How does a small protein grip a surface where aromatic and aliphatic side chains lie among charged ones? It has to cover the nonpolar patches while leaving each nearby charge a partner or access to water. This is the problem posed by our target, a bacterial DUF4143 domain-containing protein, to a 63-residue minibinder.

Target sequence: MRSENHPVQEMLMRRGFEVLLSNPAQYLLFPPGLDSAFEDELYLMLRKYSFRIFAREVIKRRKSFRAEDLLKYSTLEWVEKYLSFLFGLGVIEKTEEGAYRLKSEAVFSFGDTLEWFVARVFEREFASPALWGVRLSGVSSGGDYDVVAAVEGRLVYVEVKSSPPKNIEEQDIAAFLSRVYALKPSLAIFLEDTRLRMKDKIIPIFESMLQGRDIKRVQGETFSVGERIFVTNSAPGLTANLSLCVKEHLAPVDFWD

Starting binder: MKIKTEYEIVEYNQKELYKMFLKYRKDWGGTEDKDDIIVSFKEWILEIFELEDEIEVEIDLDL

Computed backbone of the complex, before any changes:
């Protein structure tokens, strides 16, 4: 704690919250300590939804796989490009039979890597410090704040879902809302990393839980409640949708008229 | 289906790509709304092949 003065940590402490843990690197898909050139390439690749879906399929088959095992949602051409990229980063290694395996034995899901990526979006795109995998004292559930950021002095909380929308249930959204009420951030974002239409399941759940409040479509698959809670996905793009949420929160609706 | 990228024209079997897309939707919980499927398929093709909106993708939607 002593020499660390992360702006988000200090902002949380001033609000009476103590950061017990943040930035858990052991669960990231890629090895810790990437040099900046490799991190830049990884960041650009993680902006692609197709790569994030591919990465999930690799993790599922982490013990042993071949390129042809990964054709469920991708063409062979892209699978070969993505495997070459992961191999060059040291994420995967070849086995004796010419298959691949994941080097890490600690990575069982994409969730922590997605949280890291969202934190990097805030740092790179909004010039805003962020922490991921944040556990706070004095609030309900250990390890439960996926991303916490400081945007222009405003506390931002992002819940990041990497599982399919069919697995998102009322309890997931109730837990999100409970965390919002406990933390009282200036801006809260529920981000489901999917390209599927939000109004078919996730928005109806929010509507049932926020009875009487208008959920307004901002643009595309991004929705807002009182311009303080946003619900969004990755269509047309995860980074673009996060940018939209931040811009809408910071900008007046009516001016100069 | 022909996909015109910035550097080349690549021909893919649209029926196979469409089956792959429908598999994705089923696995992730997409609905059967035909209008959403059509729009989403075009967007999915743009994503997979890194195409910009300015590149027209010819999709025969008598699927």
């Amino acid at each position: 704690m002593r020499s660390e003065n992360h702006p988000v940590q200090e902002m949380l402490m001033r609000r009476g919250f103590e950061v017990l843990l943040s930035n858990p690197a052991q669960y990231l898909l890629f090895p810790p300590g990437l040099d900046s050139a490799f991190e830049d390439e990884l960041y650009l690749m993680l902006r692609k939804y197709s790569f994030r879906i591919f990465a999930r399929e690799v993790i599922k088959r982490r013990k042993s796989f071949r390129a042809e095992d990964l054709l469920k949602y991708s063409t062979l051409e892209w699978v070969e490009k993505y495997l070459s990229f992961l191999f060059g980063l040291g994420v995967i290694e070849k086995t004796e039979e010419g298959a691949y395996r994941l080097k890490s034995e600690a990575v069982f899901s994409f969730g922590d890597t997605l949280e890291w990526f969202v934190a990097r979006v805030f740092e790179r795109e909004f010039a805003s410090p962020a922490l991921w995998g944040v556990r706070l004292s004095g609030v309900s559930s250990g390890g439960d704040y996926d991303v916490v950021a400081a945007v222009e002095g405003r506390l931002v909380y992002v819940e990041v879902k990497s599982s399919p929308p069919k697995n998102i249930e009322e309890q997931d959204i109730a837990a999100f809302l409970s965390r919002v009420y406990a933390l009282k951030p200036s801006l809260a974002i529920f981000l489901e990393d999917t390209r599927l239409r939000m109004k078919d399941k996730i928005i109806p759940i929010f509507e049932s839980m926020l009875q009487g409040r208008d959920i307004k479509r901002v643009q595309g698959e991004t929705f807002s409640v009182g311009e303080r809670i946003f619900v969004t996905n990755s269509a047309p793009g995860l980074t673009a949708n996060l940018s939209l949420c931040v811009k809408e929160h910071l900008a007046p609706v009516d001016f100069w008229d | 289906m022909k996909i015109k990228t910035e550097y080349e024209i690549v021909e893919y079997n649209q029926k196979e790509l469409y089956k792959m897309f429908l598999k994705y939707r089923k696995d992730w919980g997409g609905t059967e709304d035909k209008d959403d499927i059509i729009v989403s398929f075009k967007e999915w093709i743009l994503e997979i092949f890194e195409l910009e909106d300015e590149i027209e993708v010819e999709i025969d939607l008598d699927l």

All structures and binding outcomes here are computed predictions, not laboratory measurements.

In the starting model, the binder's first helix lays Met20, Tyr24 and Trp28 across a surface that includes target Tyr49, Ile53, Tyr73 and Leu196. Its second helix reaches target Tyr49 and Ser50. Each trial mutates the baseline, meaning the best design so far.

## Trial 1: L61D

On this prediction, L61D would leave binding about the same. Neither leucine nor aspartate makes a steady target contact from this loop near the binder's C-terminus, which may explain why the charge is tolerated. The baseline stays.

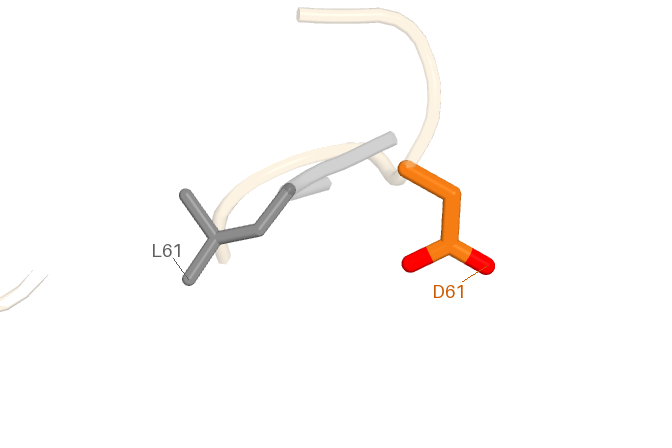
L61D, with the old side chain in gray and the new in orange; target residues, blue in close-ups, are too distant to appear. Dashes in these pictures mark polar contacts in a single prediction; a bond that most other predictions lack is treated as absent in the text.

## Trial 2: K26L

The predicted summary for K26L is a neutral change. Both side chains only graze target Lys166 from the first helix, so the added hydrophobicity probably has little to cover. Lys26 is retained.

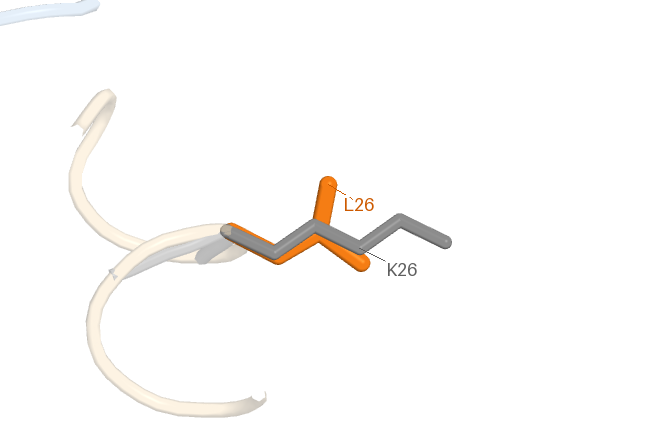
K26L, with no target residue near enough to draw.

## Trial 3: Y24D/G29Y

For Y24D/G29Y, the computed effect is strongly unfavorable for binding. Binder Tyr24 normally hydrogen-bonds to target Tyr49 and Thr194 and rests against Tyr49, Tyr73 and Leu196, while binder Gly29 skims Lys166 and Leu196. The variant cannot be placed reliably and is dropped. Charge in a nonpolar site or crowding in the loop could be responsible.

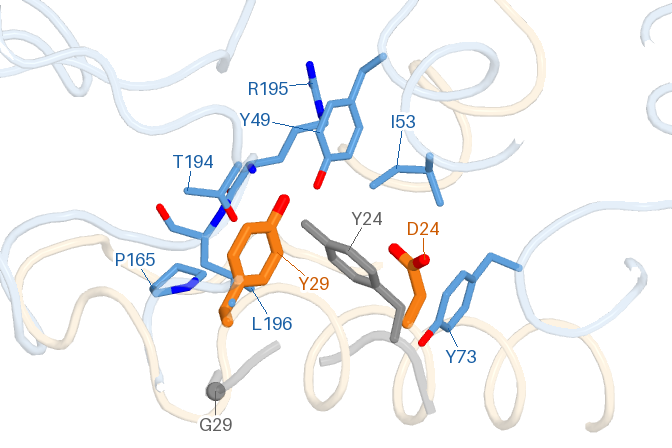
Y24D/G29Y laid onto the earlier pose, among target residues including Tyr49, Tyr73, Thr194 and Leu196.

## Trial 4: K23Q/E47I

K23Q/E47I is predicted to make binding weaker. Binder position 23 still touches target Lys72. In the second helix, Ile47 gives up glutamate's hydrogen bonds to the backbone of target Tyr49 and Ser50, and lies against Tyr49 and Arg195. Binder Met20 also loses contact with target Tyr73. The pair is discarded, with neither mutation separately to blame.

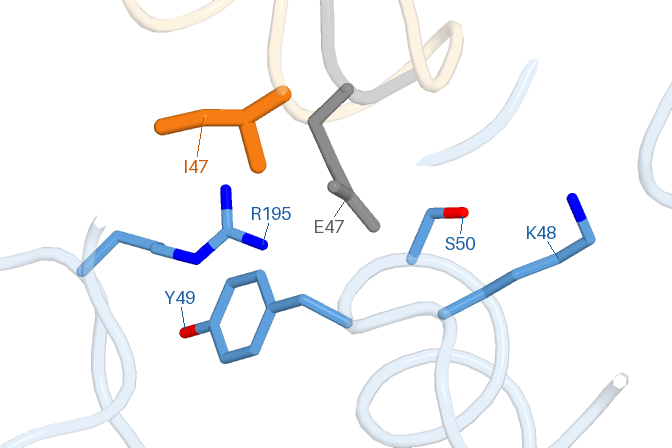
E47I beside target Lys48, Tyr49, Ser50 and Arg195.

## Trial 5: E47V

In summary, E47V is a predicted improvement. Valine also forfeits the backbone hydrogen bonds, but nestles against target Tyr49, Ser50 and Arg195, and binder Glu50 gains a hydrogen bond to target Tyr82. A compact nonpolar group may fit here without the cost of stripping water from a carboxylate. E47V enters the baseline.

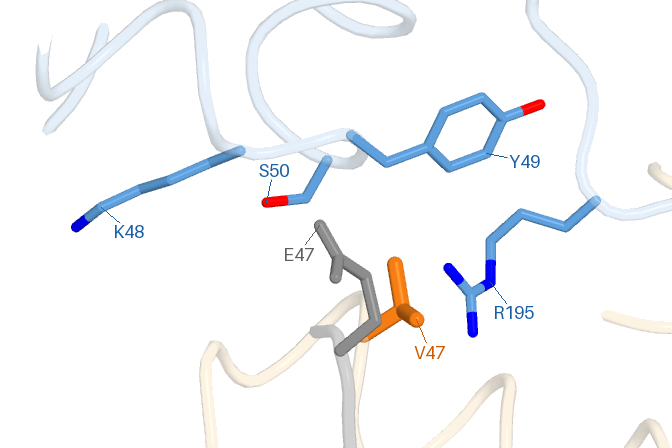
E47V beside target Lys48, Tyr49, Ser50 and Arg195.

## Trial 6: R25A

The modelled effect of R25A on binding is very unfavorable. Binder Arg25 only brushes target Leu196, yet alanine leaves no dependable binding arrangement. So slight a contact does not explain the loss. Arg25 stays in the first helix.

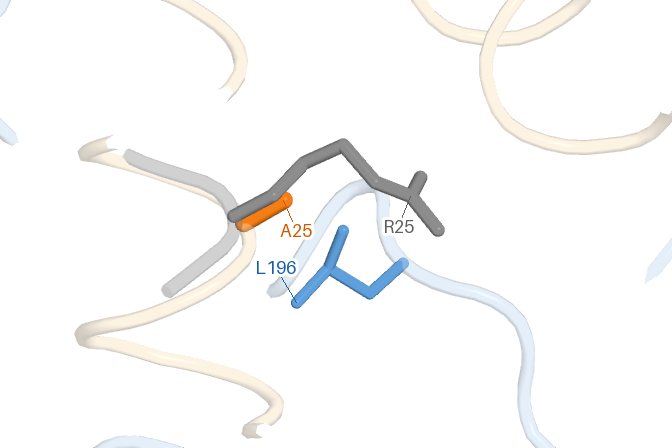
R25A near target Leu196.

## Trial 7: M20E

On this prediction, M20E would make binding much weaker. Binder Met20 lies against target Tyr73 and Ser74, and with glutamate the complex becomes uncertain. A flexible nonpolar chain probably suits the aromatic neighbor better than a charge that needs water. Met20 is kept.

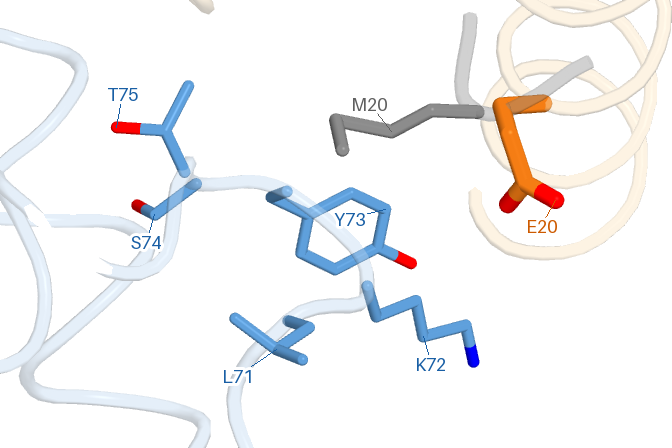
M20E beside the target stretch from Leu71 to Thr75.

## Trial 8: V10H

V10H amounts to a neutral change in the prediction. Valine in the binder's second strand has no regular target partner here, whereas histidine reaches target Glu77. The added contact brings no evident benefit, and the baseline stands.

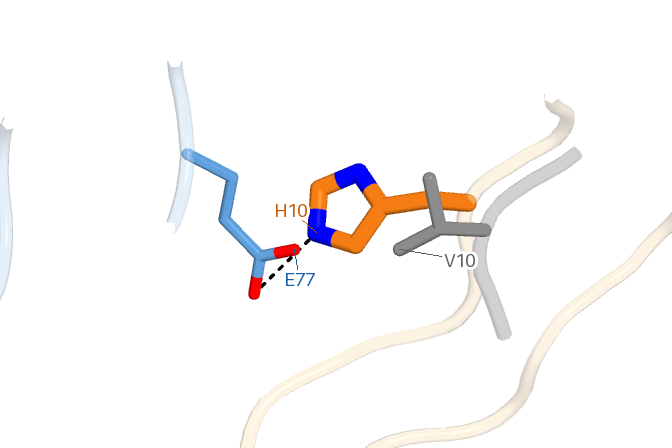
V10H near target Glu77.

## Trial 9: G30F/F49M

The expected effect of G30F/F49M is unfavorable for binding. Binder loop position 30 trades a glancing contact with target Leu196 for a ring against Asp200. Binder Phe49 only skims target Trp78, while Met49 touches Thr75 and hydrogen-bonds through its backbone to Trp78. Meanwhile, binder Thr31 and Asp36 lose their packing against target Asp200 and Arg197, respectively. These losses may outweigh the gains, and neither mutation is kept.

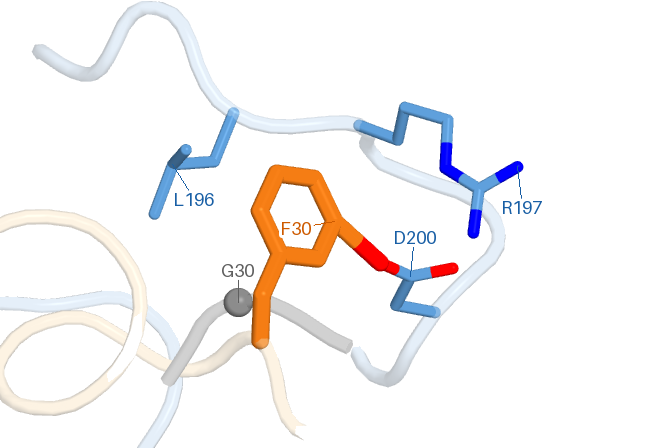
G30F with target Leu196, Arg197 and Asp200.

## Trial 10: E8Y

E8Y is predicted to weaken binding. Binder Glu8 has no steady contact in this baseline, while tyrosine touches target Glu77 and hydrogen-bonds to Trp78. Elsewhere, however, binder Asp33 loses its salt bridge to target Arg197, and binder Glu32 approaches the like-charged target Asp200. The local gain may come at the expense of the overall fit. E8Y is dropped.

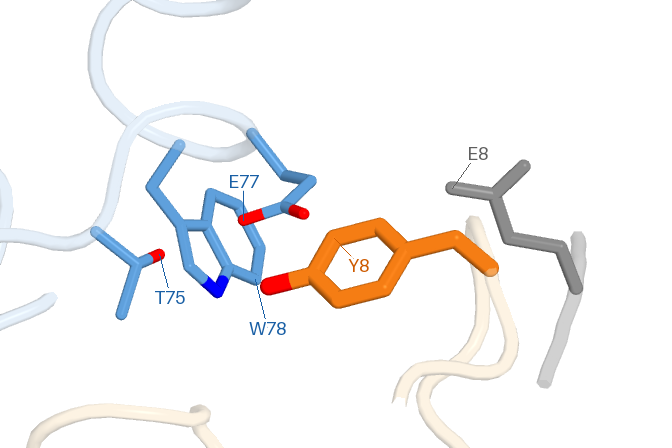
E8Y with target Thr75, Glu77 and Trp78.

## Trial 11: Y24I

The summary for Y24I is a large predicted setback. Binder Tyr24 contacts target Tyr49, Tyr73 and Leu196 and hydrogen-bonds to Tyr49; the isoleucine variant has no convincing placement. Hydrophobicity alone seems insufficient, suggesting a need for tyrosine's reach, flat ring or hydroxyl. Tyr24 remains.

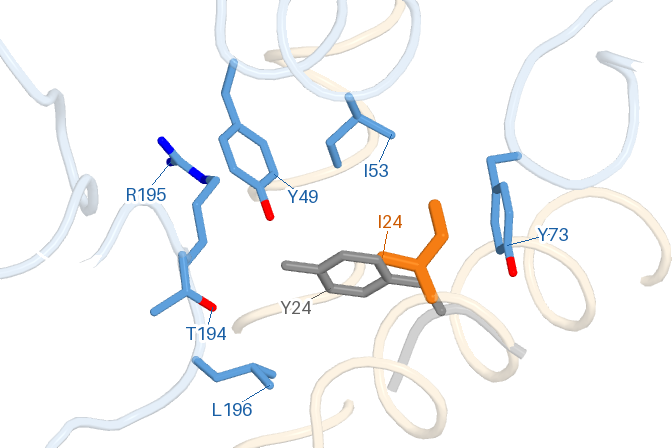
Y24I among target residues including Tyr49, Tyr73, Thr194 and Leu196.

## Trial 12: E43Y

For E43Y, the computed effect on binding is strongly unfavorable. Glu43, in the binder's second helix, lightly touches target Arg195, and tyrosine yields no reliable complex. Lost charge attraction or added bulk could matter, though the contacts do not settle it. Glu43 is retained.

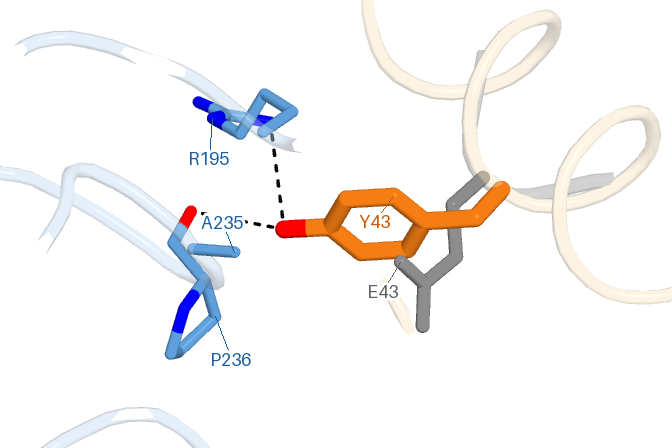
E43Y near target Arg195, Ala235 and Pro236.

## Trial 13: E6K/E8G

On this prediction, E6K/E8G would make binding stronger. Neither binder loop position holds a steady target contact before or after, and binder Glu50 even loses its salt bridge to target Lys48. The benefit may be indirect, through charge or loop flexibility, and cannot be assigned to either mutation. Both join the baseline.

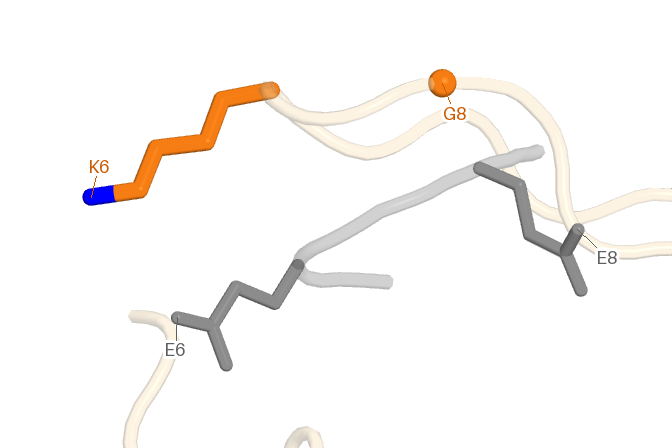
E6K/E8G, with the old binder laid onto the new pose and no target residue in range.

## Trial 14: E54G

E54G comes out as a predicted improvement. This binder loop position has no lasting target contact in either form. Elsewhere, binder Thr5 and Tyr7 settle against target Trp78, although target Lys48 loses its salt bridge with binder Asp53 and now has binder Lys6 nearby. Glycine may let the binder adjust to cover the tryptophan. E54G is carried forward.

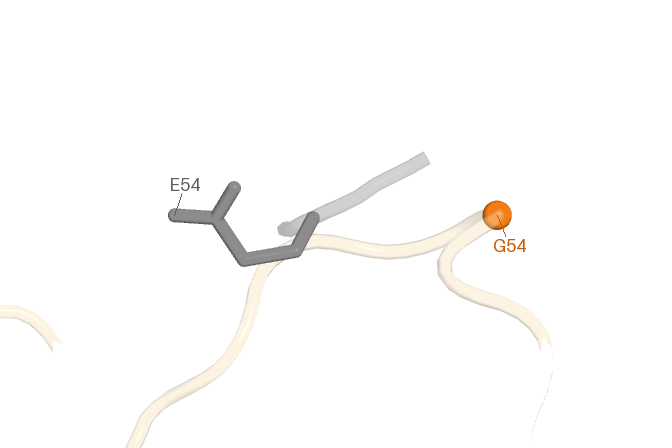
E54G, with the old binder laid onto the new pose and no target residue in range.

## Trial 15: F21Y/K23Q

The modelled effect of F21Y/K23Q is very unfavorable for binding. In the first helix, position 21 still lacks a steady target contact and position 23 still touches target Lys72. Binder Tyr12 gains contacts with target Thr75 and Glu77, but binder Thr5 and Tyr7 leave target Trp78. That uncovering may explain the loss, and the pair is rejected.

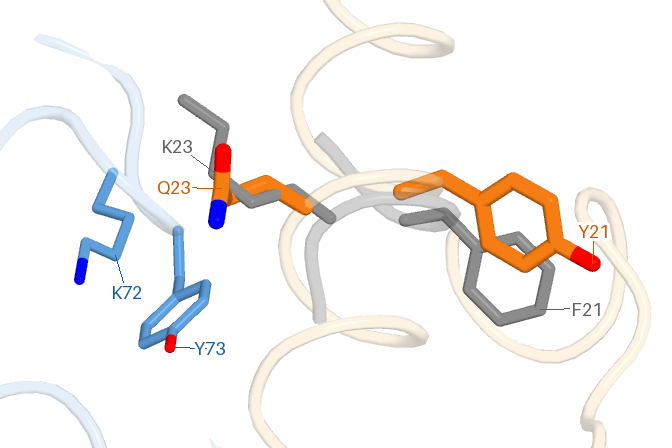
F21Y/K23Q with target Lys72 and Tyr73.

## Trial 16: F21Y/L61E

F21Y/L61E is expected to make binding much weaker. Neither binder position steadily contacts the target in the baseline, yet the variant cannot be placed with confidence. Since aspartate was tolerated at position 61, suspicion falls on F21Y, whose hydroxyl might disturb the binder's own packing, but it is not tested alone. The baseline holds.

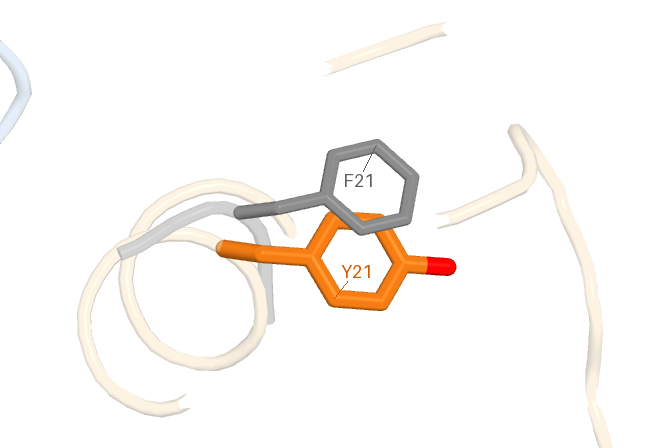
F21Y, with no target residue near enough to draw.

## Trial 17: E32D

In summary, E32D is a large predicted setback. Binder loop residue Glu32 has no steady target partner, but shortening it by one methylene leaves the bound arrangement uncertain. The contacts offer no explanation. Glu32 stays.

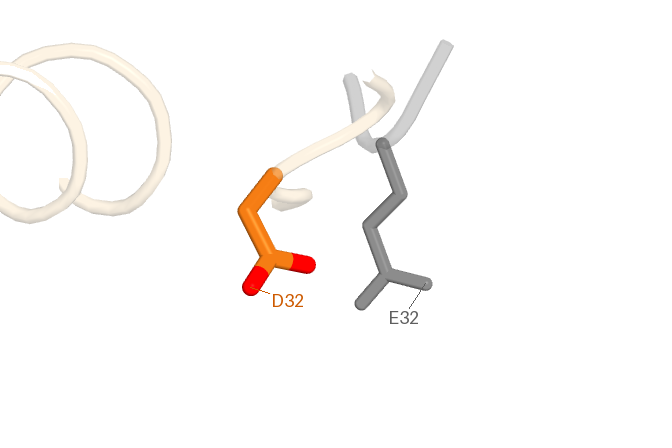
E32D laid onto the earlier pose, with no target residue in range.

## Trial 18: D62N

For D62N, the computed effect is strongly unfavorable for binding. Neither residue engages the target from the binder's tail. Binder Tyr12 and Phe49 gain contact with target Thr75, but binder Thr5 and Val10 leave target Trp78, and binder Asp27 loses its salt bridge to target Lys72. How the tail causes this is unclear. Asp62 is kept.

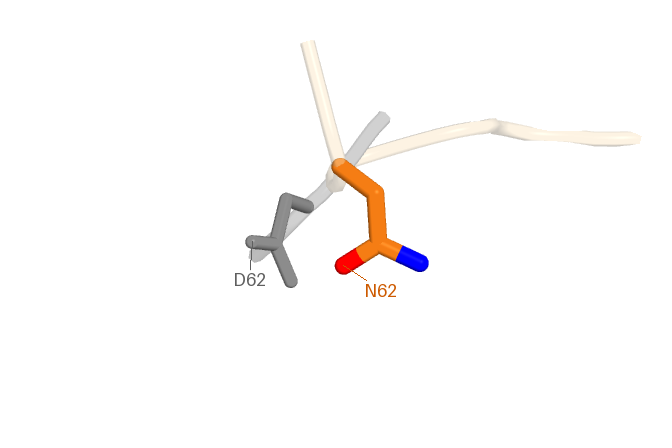
D62N, with no target residue near enough to draw.

## What this target wants

The best design carries E6K/E8G/E47V/E54G and is predicted to bind far better than the start, with a confidently modelled interface.

Final binder: MKIKTKYGIVEYNQKELYKMFLKYRKDWGGTEDKDDIIVSFKEWILVIFELEDGIEVEIDLDL

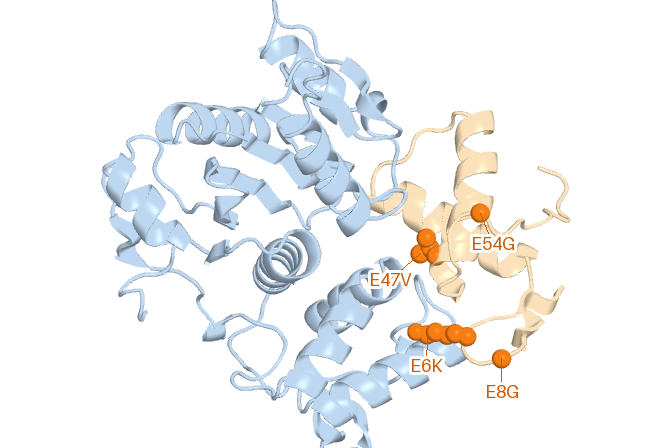
The final complex, with the target pale blue, the binder pale orange and side chains that differ from the start as orange spheres.

The predictions favor a nonpolar and aromatic center on the binder's first helix. Methionine at position 20 covers target Tyr73 and Ser74, and tyrosine at 24 combines ring packing with hydrogen bonds to target Tyr49 and Thr194. Binder Trp28, never mutated, lies against target Ile53, Arg56, Pro164 and Pro165. On the second helix, a small nonpolar valine is preferred to glutamate at 47.

Around this center, binder Asp27 and Asp33 pair with target Lys72 and Arg197, while binder Thr5, Tyr7, Val10, Phe49 and Glu50 gather around target Trp78. The models also favor glycine at binder position 54 and Lys6 together with Gly8, apparently for indirect reasons.

They disfavor a carboxylate at binder position 20, replacing Tyr24, and adding aromatic bulk at the edges at the cost of existing contacts. They also advise caution with binder Arg25, Glu32, Glu43, Asp62 and probably Phe21, where little or no target contact does not mean freedom to mutate.